Substitutions in a minibinder against a universal stress protein from Sporomusaceae

Target, the universal stress protein (possibly a single domain of it): MPVKKILVAFDGSKHSRKALEWALNSYEAGTASIEVVTVVEPIANYSIPEAFPLEVTAFHQDQQAMREEKLKELRQEWAACGKEFTTHVLNGNVVETLLDYSMESKADLLVTGTRGAGGFKGLLLGSVAHELVTHAKMPVVVVK

Starting minibinder, 69 residues: PSPLDLGKETLRERGIDPDAFIAEIFPGWRRIDAHAIDEPTRVIFGLVHESRAGEPLLFYLARPKRPGQ

Structure prediction before any mutation:
Amino acid sequence: MPVKKILVAFDGSKHSRKALEWALNSYEAGTASIEVVTVVEPIANYSIPEAFPLEVTAFHQDQQAMREEKLKELRQEWAACGKEFTTHVLNGNVVETLLDYSMESKADLLVTGTRGAGGFKGLLLGSVAHELVTHAKMPVVVVK
Amino acid sequence: PSPLDLGKETLRERGIDPDAFIAEIFPGWRRIDAHAIDEPTRVIFGLVHESRAGEPLLFYLARPKRPGQ
């Protein structure tokens, strides 16, 4: 079955940049659509004891805007090389949101980066990558 | 059965032709090494490919353990 929809999990790290680079270099424009997704975690995970609803909303909006700007810069960077992809910023738990979106978007392939070696033959995965490979309903490519 | 055989079986169970899929994802790759990651309720099958440029790429699928595994 040919791969037509590729979802790339992106958090701005060197490893997620390598994952995106792999996808863009492996699939020509028009062969498959590539969508790059960044997940912004909920405010409750930041332990803000004196936060009020307005401050929490402003903080979340700042995080959303920062991620959107980073993705815009990323699109511009690769457009200069003739590579195109769509981007989205999602909100929620990183793993749960990526898994849900991968099914909702009908991705044929999920691509993620991971930190370097450790474990048997350098195959130790970071916790996010491990959760994705365990639960995803489509193949997962992990780029090192 | 080898980890590679089990990984290919897993692809077939999902309606994916293993040879066609590997050829599409890893064109020109010269080497396949396979392994299994044993979890309490799942087995994760990994394929390690080496491109002509020598870059490792990891590909994973998971399935529930069969009774008695």

The site lay along the target's last strand, Val140 to Val143, and its terminal residue, Lys144. On one side stood a helix bearing His130, Val133, Thr134 and His135, joined to the strand by a loop running from Ala136 to Pro139. On the other lay Trp22, Ser26, Tyr27, Leu109 and the start of the chain, Met1 to Val3. All structures and binding outcomes described here were computed, and none rested on an affinity measured in the laboratory.

Each mutant was made from the best design up to that point, called the reference, and was compared with it. All substitutions were in the binder. The starting design was the first reference, and because the model could not place it reliably on the target, its residues had no assignable contacts.

1. Arg42Asn + Leu58Phe + Ala62Leu removed a positive charge from the binder's second strand and enlarged two nonpolar side chains on its third. The mutant was disfavored by the calculation. Its position on the target was uncertain, so no contact explained the result, and the effects of the three substitutions could not be separated.

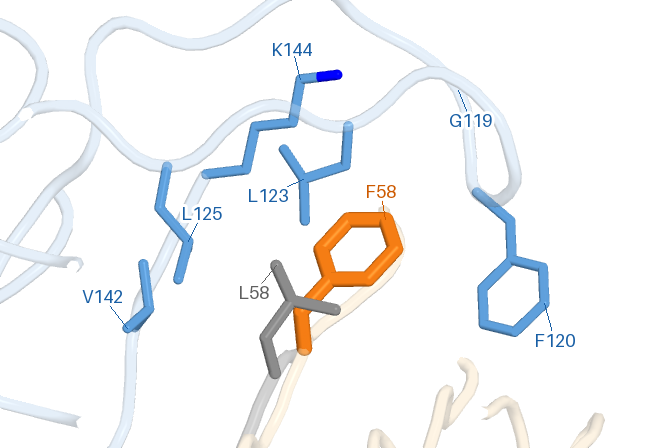
Leu58Phe with target Phe120, Leu123, Leu125, Val142 and Lys144; in the close-ups, the old side chain is gray, the new one orange and the target's residues blue. Dashes in these pictures mark polar contacts in a single prediction; the text goes by what most predictions agree on, which may be fewer bonds.

2. Phe21Met + His35Ile + Ala62Leu exchanged an aromatic ring on the second helix for a flexible chain, made a position on the first strand nonpolar and again enlarged residue 62. This was a poorer predicted binder than the reference. No dependable complex emerged from which to read a cause.

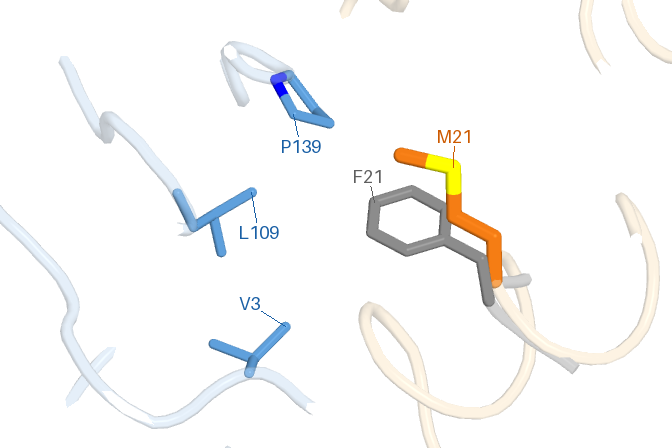
Phe21Met with target Val3, Leu109 and Pro139.

3. Phe21Ile + Leu58Gln placed a branched aliphatic side chain on the second helix and a polar amide on the third strand. The pair was predicted to impair binding, and the binding mode stayed unresolved. Both replacements of Phe21 had removed its ring, which may have mattered, but each had come with other substitutions.

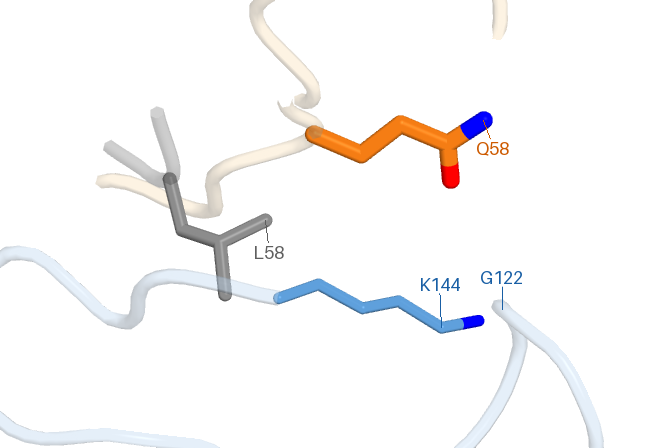
Leu58Gln with target Gly122 and Lys144, the old binder superimposed on the new pose.

4. Glu24Lys + Ala62Leu reversed a charge on the second helix, from negative to positive, alongside the larger side chain on the third strand. By the model, this mutant was less likely to bind. Lysine cannot accept hydrogen bonds through its side chain as glutamate can, but without a trustworthy placement no particular lost bond could be identified.

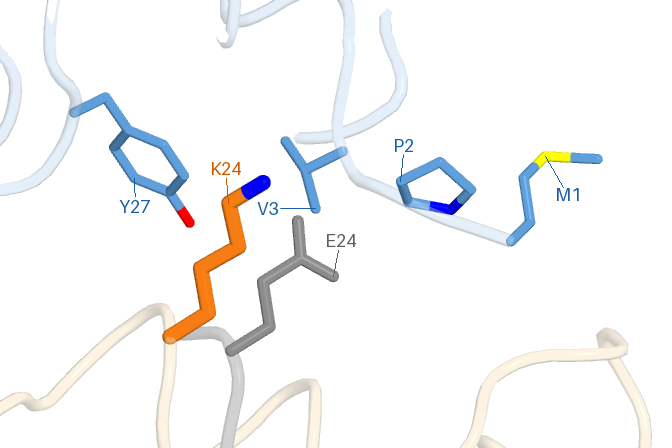
Glu24Lys with target Met1, Pro2, Val3 and Tyr27.

5. His35Ile, made alone, replaced a polar ring on the first strand with a nonpolar side chain branched at its beta carbon. The calculation disfavored it. The complex was again too uncertain to supply a reason. Isoleucine generally suits strands, so that general preference was evidently not enough to make it useful here.

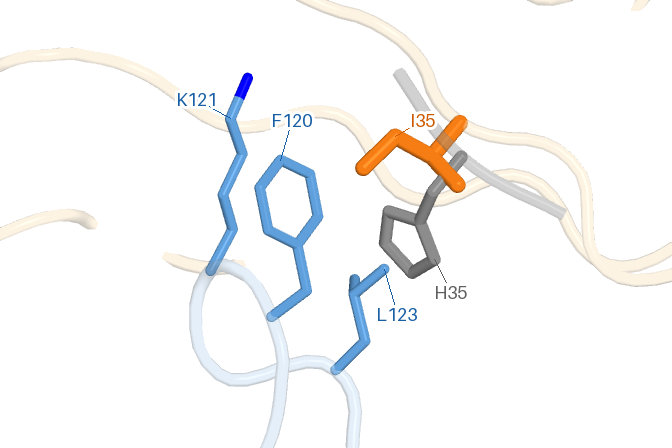
His35Ile with target Phe120, Lys121 and Leu123.

6. Leu58Tyr + Tyr60Val in effect moved a tyrosine two places along the third strand, leaving a smaller valine behind. Side chains alternate between the faces of a strand, so both positions would point to the same side. The mutant was a poorer predicted binder, and the model found no convincing arrangement that could show which substitution was responsible.

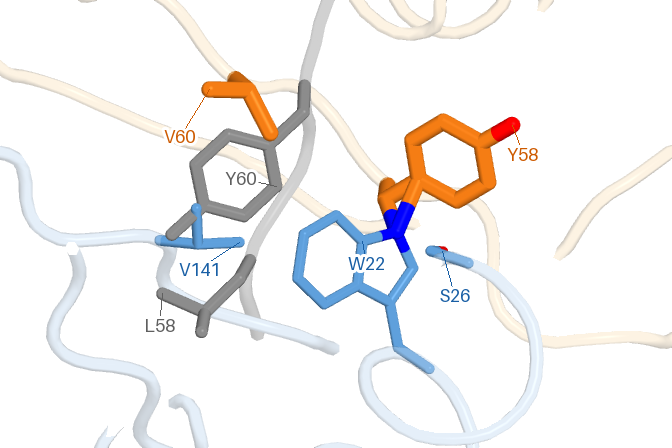
Leu58Tyr + Tyr60Val with target Trp22, Ser26 and Val141, the old binder overlaid on the new pose.

7. Glu24Tyr + Val48Ile + Leu61Tyr introduced aromatic rings on the second helix and third strand and added a carbon to a side chain on the second strand. Together they were predicted to impair binding. The extra bulk did not settle the binder on the target, and the structural cause remained unknown.

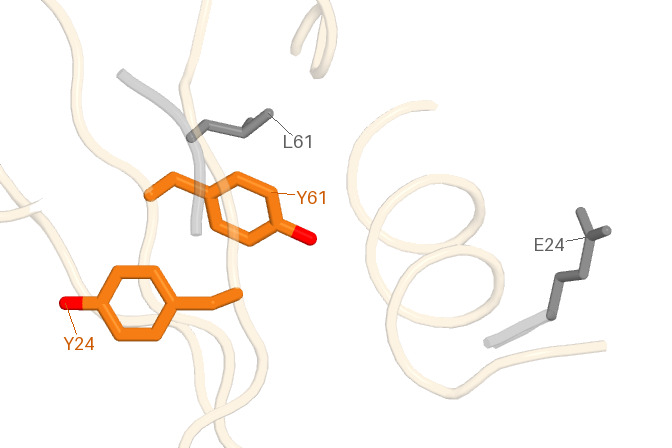
Glu24Tyr + Leu61Tyr, the old binder superimposed on the new pose, with no target residue near enough to be drawn.

8. Asp33Trp + Leu58Gln traded a small acid on the first strand for the largest aromatic side chain and made position 58 polar again. The model rated this mutant less likely to bind and left its placement in doubt. Leu58Gln had now appeared in two disfavored combinations, although neither revealed its own effect.

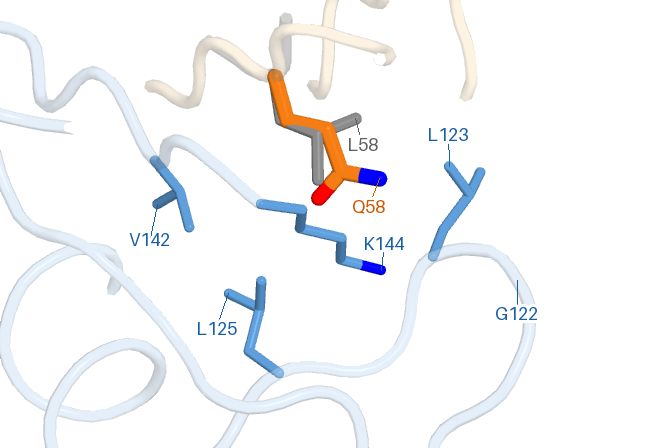
Leu58Gln with target Gly122, Leu123, Leu125, Val142 and Lys144.

9. Arg14Asn + Ile25Leu + Glu39Arg removed a positive charge from the first helix, shifted a side chain's branch point on the second and reversed a charge in the loop after the first strand. The combination was disfavored by the calculation. There were no reliable contacts with which to tell an effect of charge from one of shape.

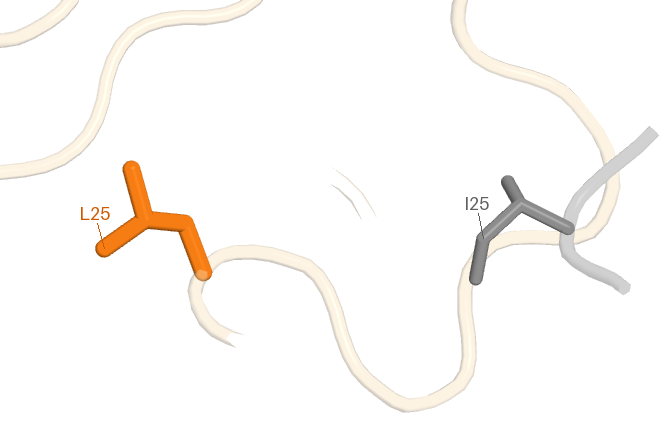
Ile25Leu, the old binder overlaid on the new pose, with no target residue within drawing distance.

10. Arg14Glu + His35Asp + Leu57Trp put acids on the first helix and first strand and a bulky indole ring on the third strand. The result was a poorer predicted binder. Its orientation on the target was undetermined, leaving both the added negative charge and the larger ring as possible causes.

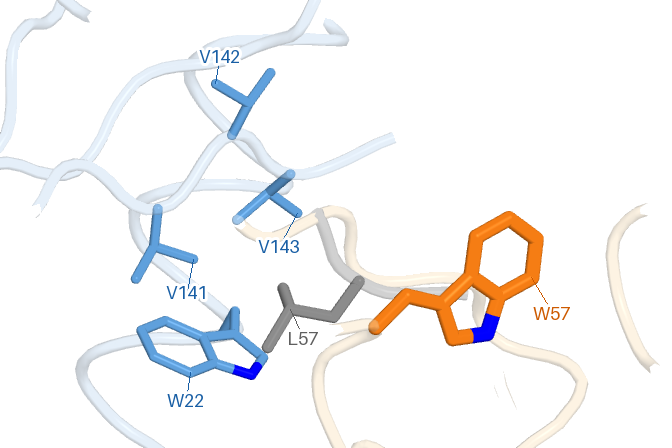
Leu57Trp with target Trp22, Val141, Val142 and Val143.

11. Ala62Leu, on the third strand, was now made by itself. It was predicted to impair binding, again without a well-defined complex, and the starting design remained the reference. A plausible inference was that position 62 had little room for more than a methyl group. This agreed with mutants 1, 2 and 4, which shared the substitution, though it did not show their other changes to be harmless.

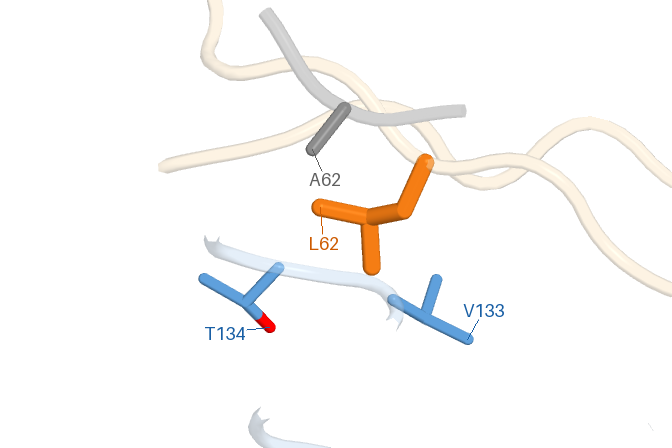
Ala62Leu with target Val133 and Thr134.

12. Arg42Asn + Ile44Ala shortened two side chains on the same face of the second strand. This mutant was favored by the calculation and became the reference, with both substitutions carried forward. The binder now had a well-defined place on the target. Its Asn42 formed hydrogen bonds with target His135 and the backbone of target Thr134, while its Ala44 rested against Thr134. The smaller side chains may have let the binder's sheet approach the target helix more closely. Arg42Asn had also been part of disfavored mutant 1, which made Ile44Ala the more tempting explanation, but neither had been tested alone.

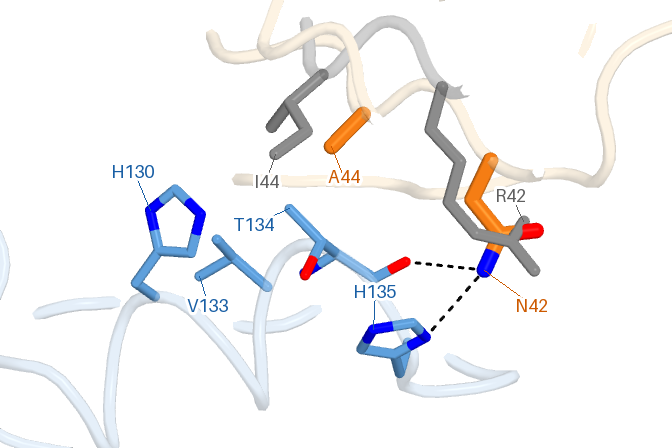
Arg42Asn + Ile44Ala with target His130, Val133, Thr134 and His135.

13. Leu58Thr altered a third-strand residue whose backbone was hydrogen bonded to the backbone of target Val142. The substitution was predicted to improve binding greatly, and the mutant became the reference. Thr58 kept the same backbone bond, and the changes in contact appeared elsewhere: binder Ile16 came to lie against target Pro139, and binder Phe59 shifted from Pro139 to target Val141. Threonine is small and beta-branched, and it favors an extended backbone, so it probably helped the two strands pair. The phenylalanine, glutamine and tyrosine tried here earlier were all larger and lacked that branch, which fitted this reading, although they had been tested in combinations on a different reference.

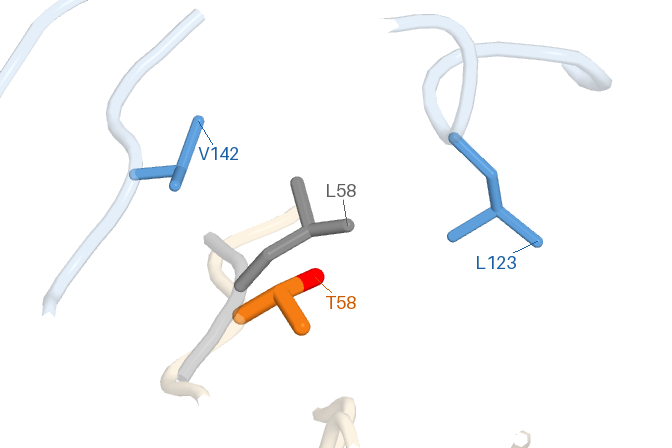
Leu58Thr with target Leu123 and Val142.

14. Ile16His + Glu39Tyr changed two loop residues. Ile16 had touched target Pro139, while Glu39 had made a hydrogen bond to target His130 and lain against both His130 and Thr134. By the model, the mutant was far less likely to bind, and it was set aside. The binder could no longer be placed with confidence. A carboxylate is a good partner for a histidine, and a nonpolar chain suits a proline ring, so the loss of either pairing could have been responsible.

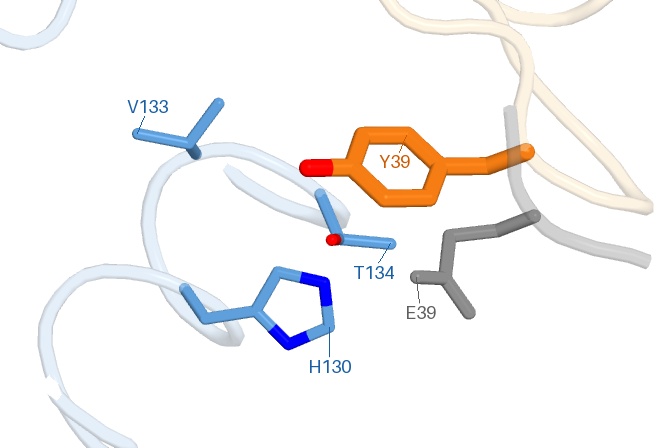
Glu39Tyr with target His130, Val133 and Thr134.

15. Ile16Leu + Asn42Arg + Phe59Leu changed two nonpolar side chains and restored the original arginine on the second strand. Ile16 had lain against target Pro139, Asn42 had bonded to the backbone of target Thr134, and Phe59 had rested on target Val141. The mutant was a better predicted binder and became the reference. Arg42 kept the bond to Thr134 and also leaned on target His135, despite sitting near the like charge of target Lys137. Leu16 only grazed Pro139, and Leu59 made slight contact with target Pro139, Val140 and Val141. Elsewhere, binder Arg14 gave up a hydrogen bond to the backbone of Lys137 and settled against target Met138. The longer reach of Arg42 may have helped, but the credit could not be divided. The result did show that the modelled complex did not require asparagine at position 42.

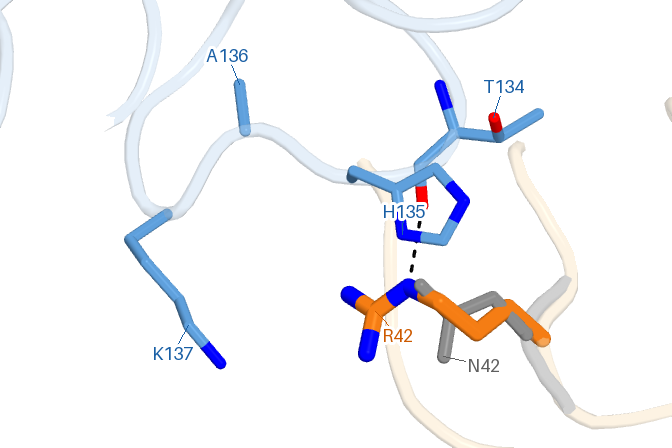
Asn42Arg with target Thr134, His135, Ala136 and Lys137.

16. Tyr60Val shrank a third-strand residue that had contacted target Val133 and Val142 and shared a backbone hydrogen bond with target Val140. It was strongly disfavored by the calculation, and the defined binding mode was lost. Valine has the same backbone groups and suits a strand well, so the likely cause was the missing ring, which had spanned the space between the target's helix and strand. Beta-branching was therefore no general recipe for this strand.

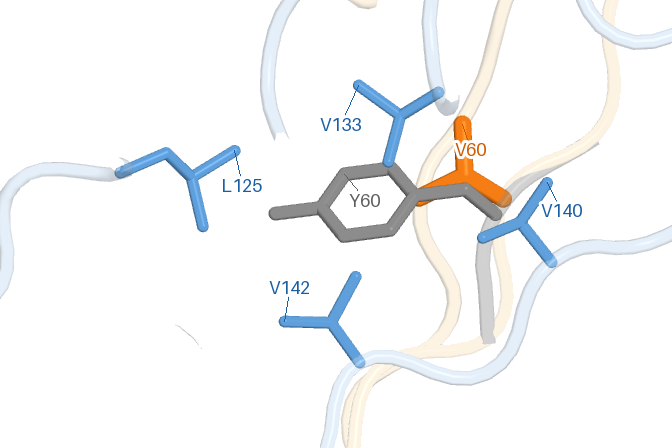
Tyr60Val with target Leu125, Val133, Val140 and Val142.

17. Ile37Asn + Glu39Arg made a first-strand residue polar and reversed the charge in the adjoining loop. Both original side chains had touched target Thr134, and Glu39 had also bonded to target His130. The pair was predicted to impair binding severely and was not kept. No reliable complex remained. The mutant may have lost nonpolar cover for Thr134, a hydrogen bond acceptor for His130, or both. Glu39 had also been replaced in disfavored mutants 9 and 14, though never alone.

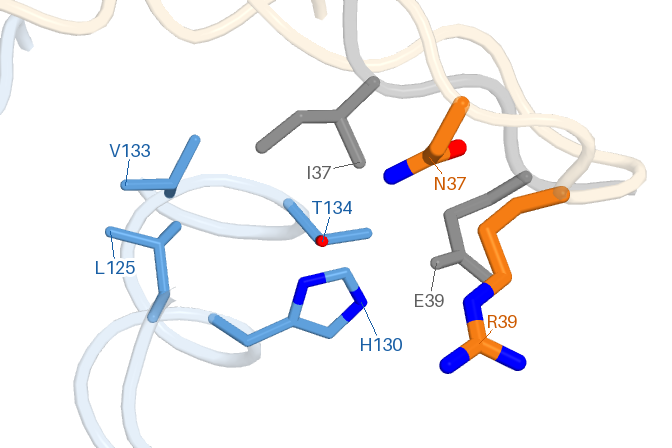
Ile37Asn + Glu39Arg with target Leu125, His130, Val133 and Thr134.

18. Pro56Ile + Leu57Ala changed the beginning of the third strand. Pro56 had lain against target Lys144 and shared a backbone hydrogen bond with it, while Leu57 had touched target Trp22, Val141 and Val143. The calculation favored the mutant, which became the reference. Ile56 preserved the interactions with Lys144, and Ala57 reached only Val143. However, binder Phe26 now met Trp22 and Val141, and binder Trp29 also met Trp22. Trimming residue 57 may have made room for these aromatic rings, a reading consistent with the disfavored mutant 10, which had carried tryptophan there. Replacing proline with isoleucine could also have made the strand more regular, and the two effects were not separated.

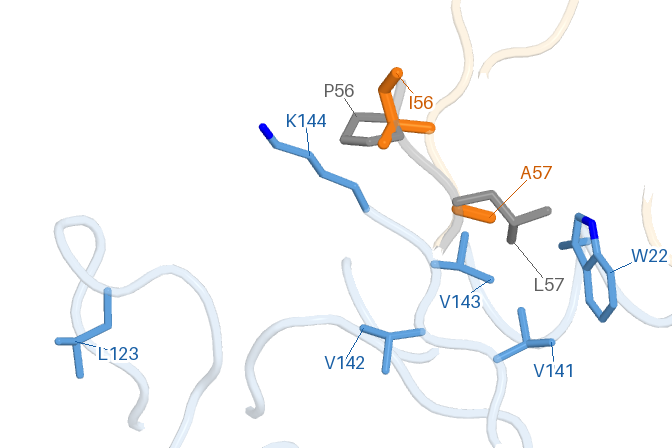
Pro56Ile + Leu57Ala with target Trp22, Val141, Val142, Val143 and Lys144.

19. Leu59Trp put a large aromatic side chain on the third strand, where leucine had only brushed target Pro139, Val140 and Val141. The mutant was a much poorer predicted binder, and the reference stood. The model no longer settled on a complex. Since both phenylalanine and leucine had been accommodated here, tryptophan probably exceeded the available space, either at the interface or within the binder. Light contact with the target did not necessarily mean there was a cavity to fill.

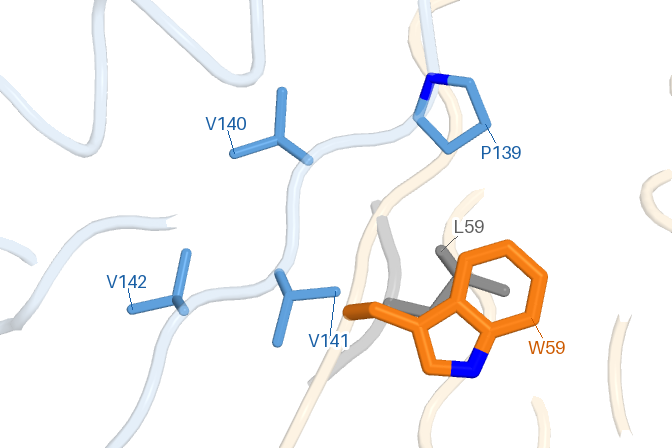
Leu59Trp with target Pro139, Val140, Val141 and Val142.

The best design in the series was mutant 18: PSPLDLGKETLRERGLDPDAFIAEIFPGWRRIDAHAIDEPTRVAFGLVHESRAGEIATLYLARPKRPGQ

It differed from the starting design by Ile16Leu + Ile44Ala + Pro56Ile + Leu57Ala + Leu58Thr + Phe59Leu, position 42 having returned to arginine. It was a far better predicted binder than the start, and its interface was modelled with confidence.

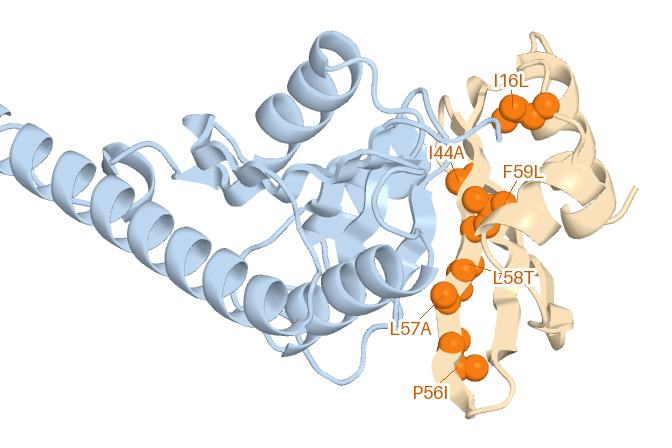
The whole final complex, with the target in pale blue, the binder in pale orange and the side chains that differ from the start as orange spheres.

Against this target, the predictions favored a binder strand paired with the target's last strand, with backbone hydrogen bonds from binder positions 56, 58 and 60 to target Lys144, Val142 and Val140, respectively. The clearest preferences, each shown by a single substitution, were for small, beta-branched threonine over leucine at 58 and for the ring of tyrosine over valine at 60. Isoleucine at 56 and alanine at 57 were favored as a pair, and a moderately sized nonpolar residue suited 59.

At the target helix, the favored arrangement surrounded Thr134 with the binder's nonpolar Ile37 and small Ala44 and Ala62. Binder Glu39 supplied a hydrogen bond to target His130, and binder Arg42 one to the backbone of Thr134. On the other flank, binder Ile25, Phe26 and Trp29 covered target Trp22, binder Phe21 and Leu61 met target Pro139, and binder Glu24 bonded to target Tyr27 and the backbone of Val3. Apart from Ala62, these preferences rested on modelled contacts or combined substitutions and were less certain.

The predictions argued against leucine at binder position 62, tryptophan at 59, valine at 60 and, for no evident structural reason, isoleucine at 35. More tentatively, they argued against giving up the acid at 39. Overall, they favored compact side chains where the binder's sheet came close to the target, and larger nonpolar or aromatic ones where it had to reach across to a hydrophobic surface.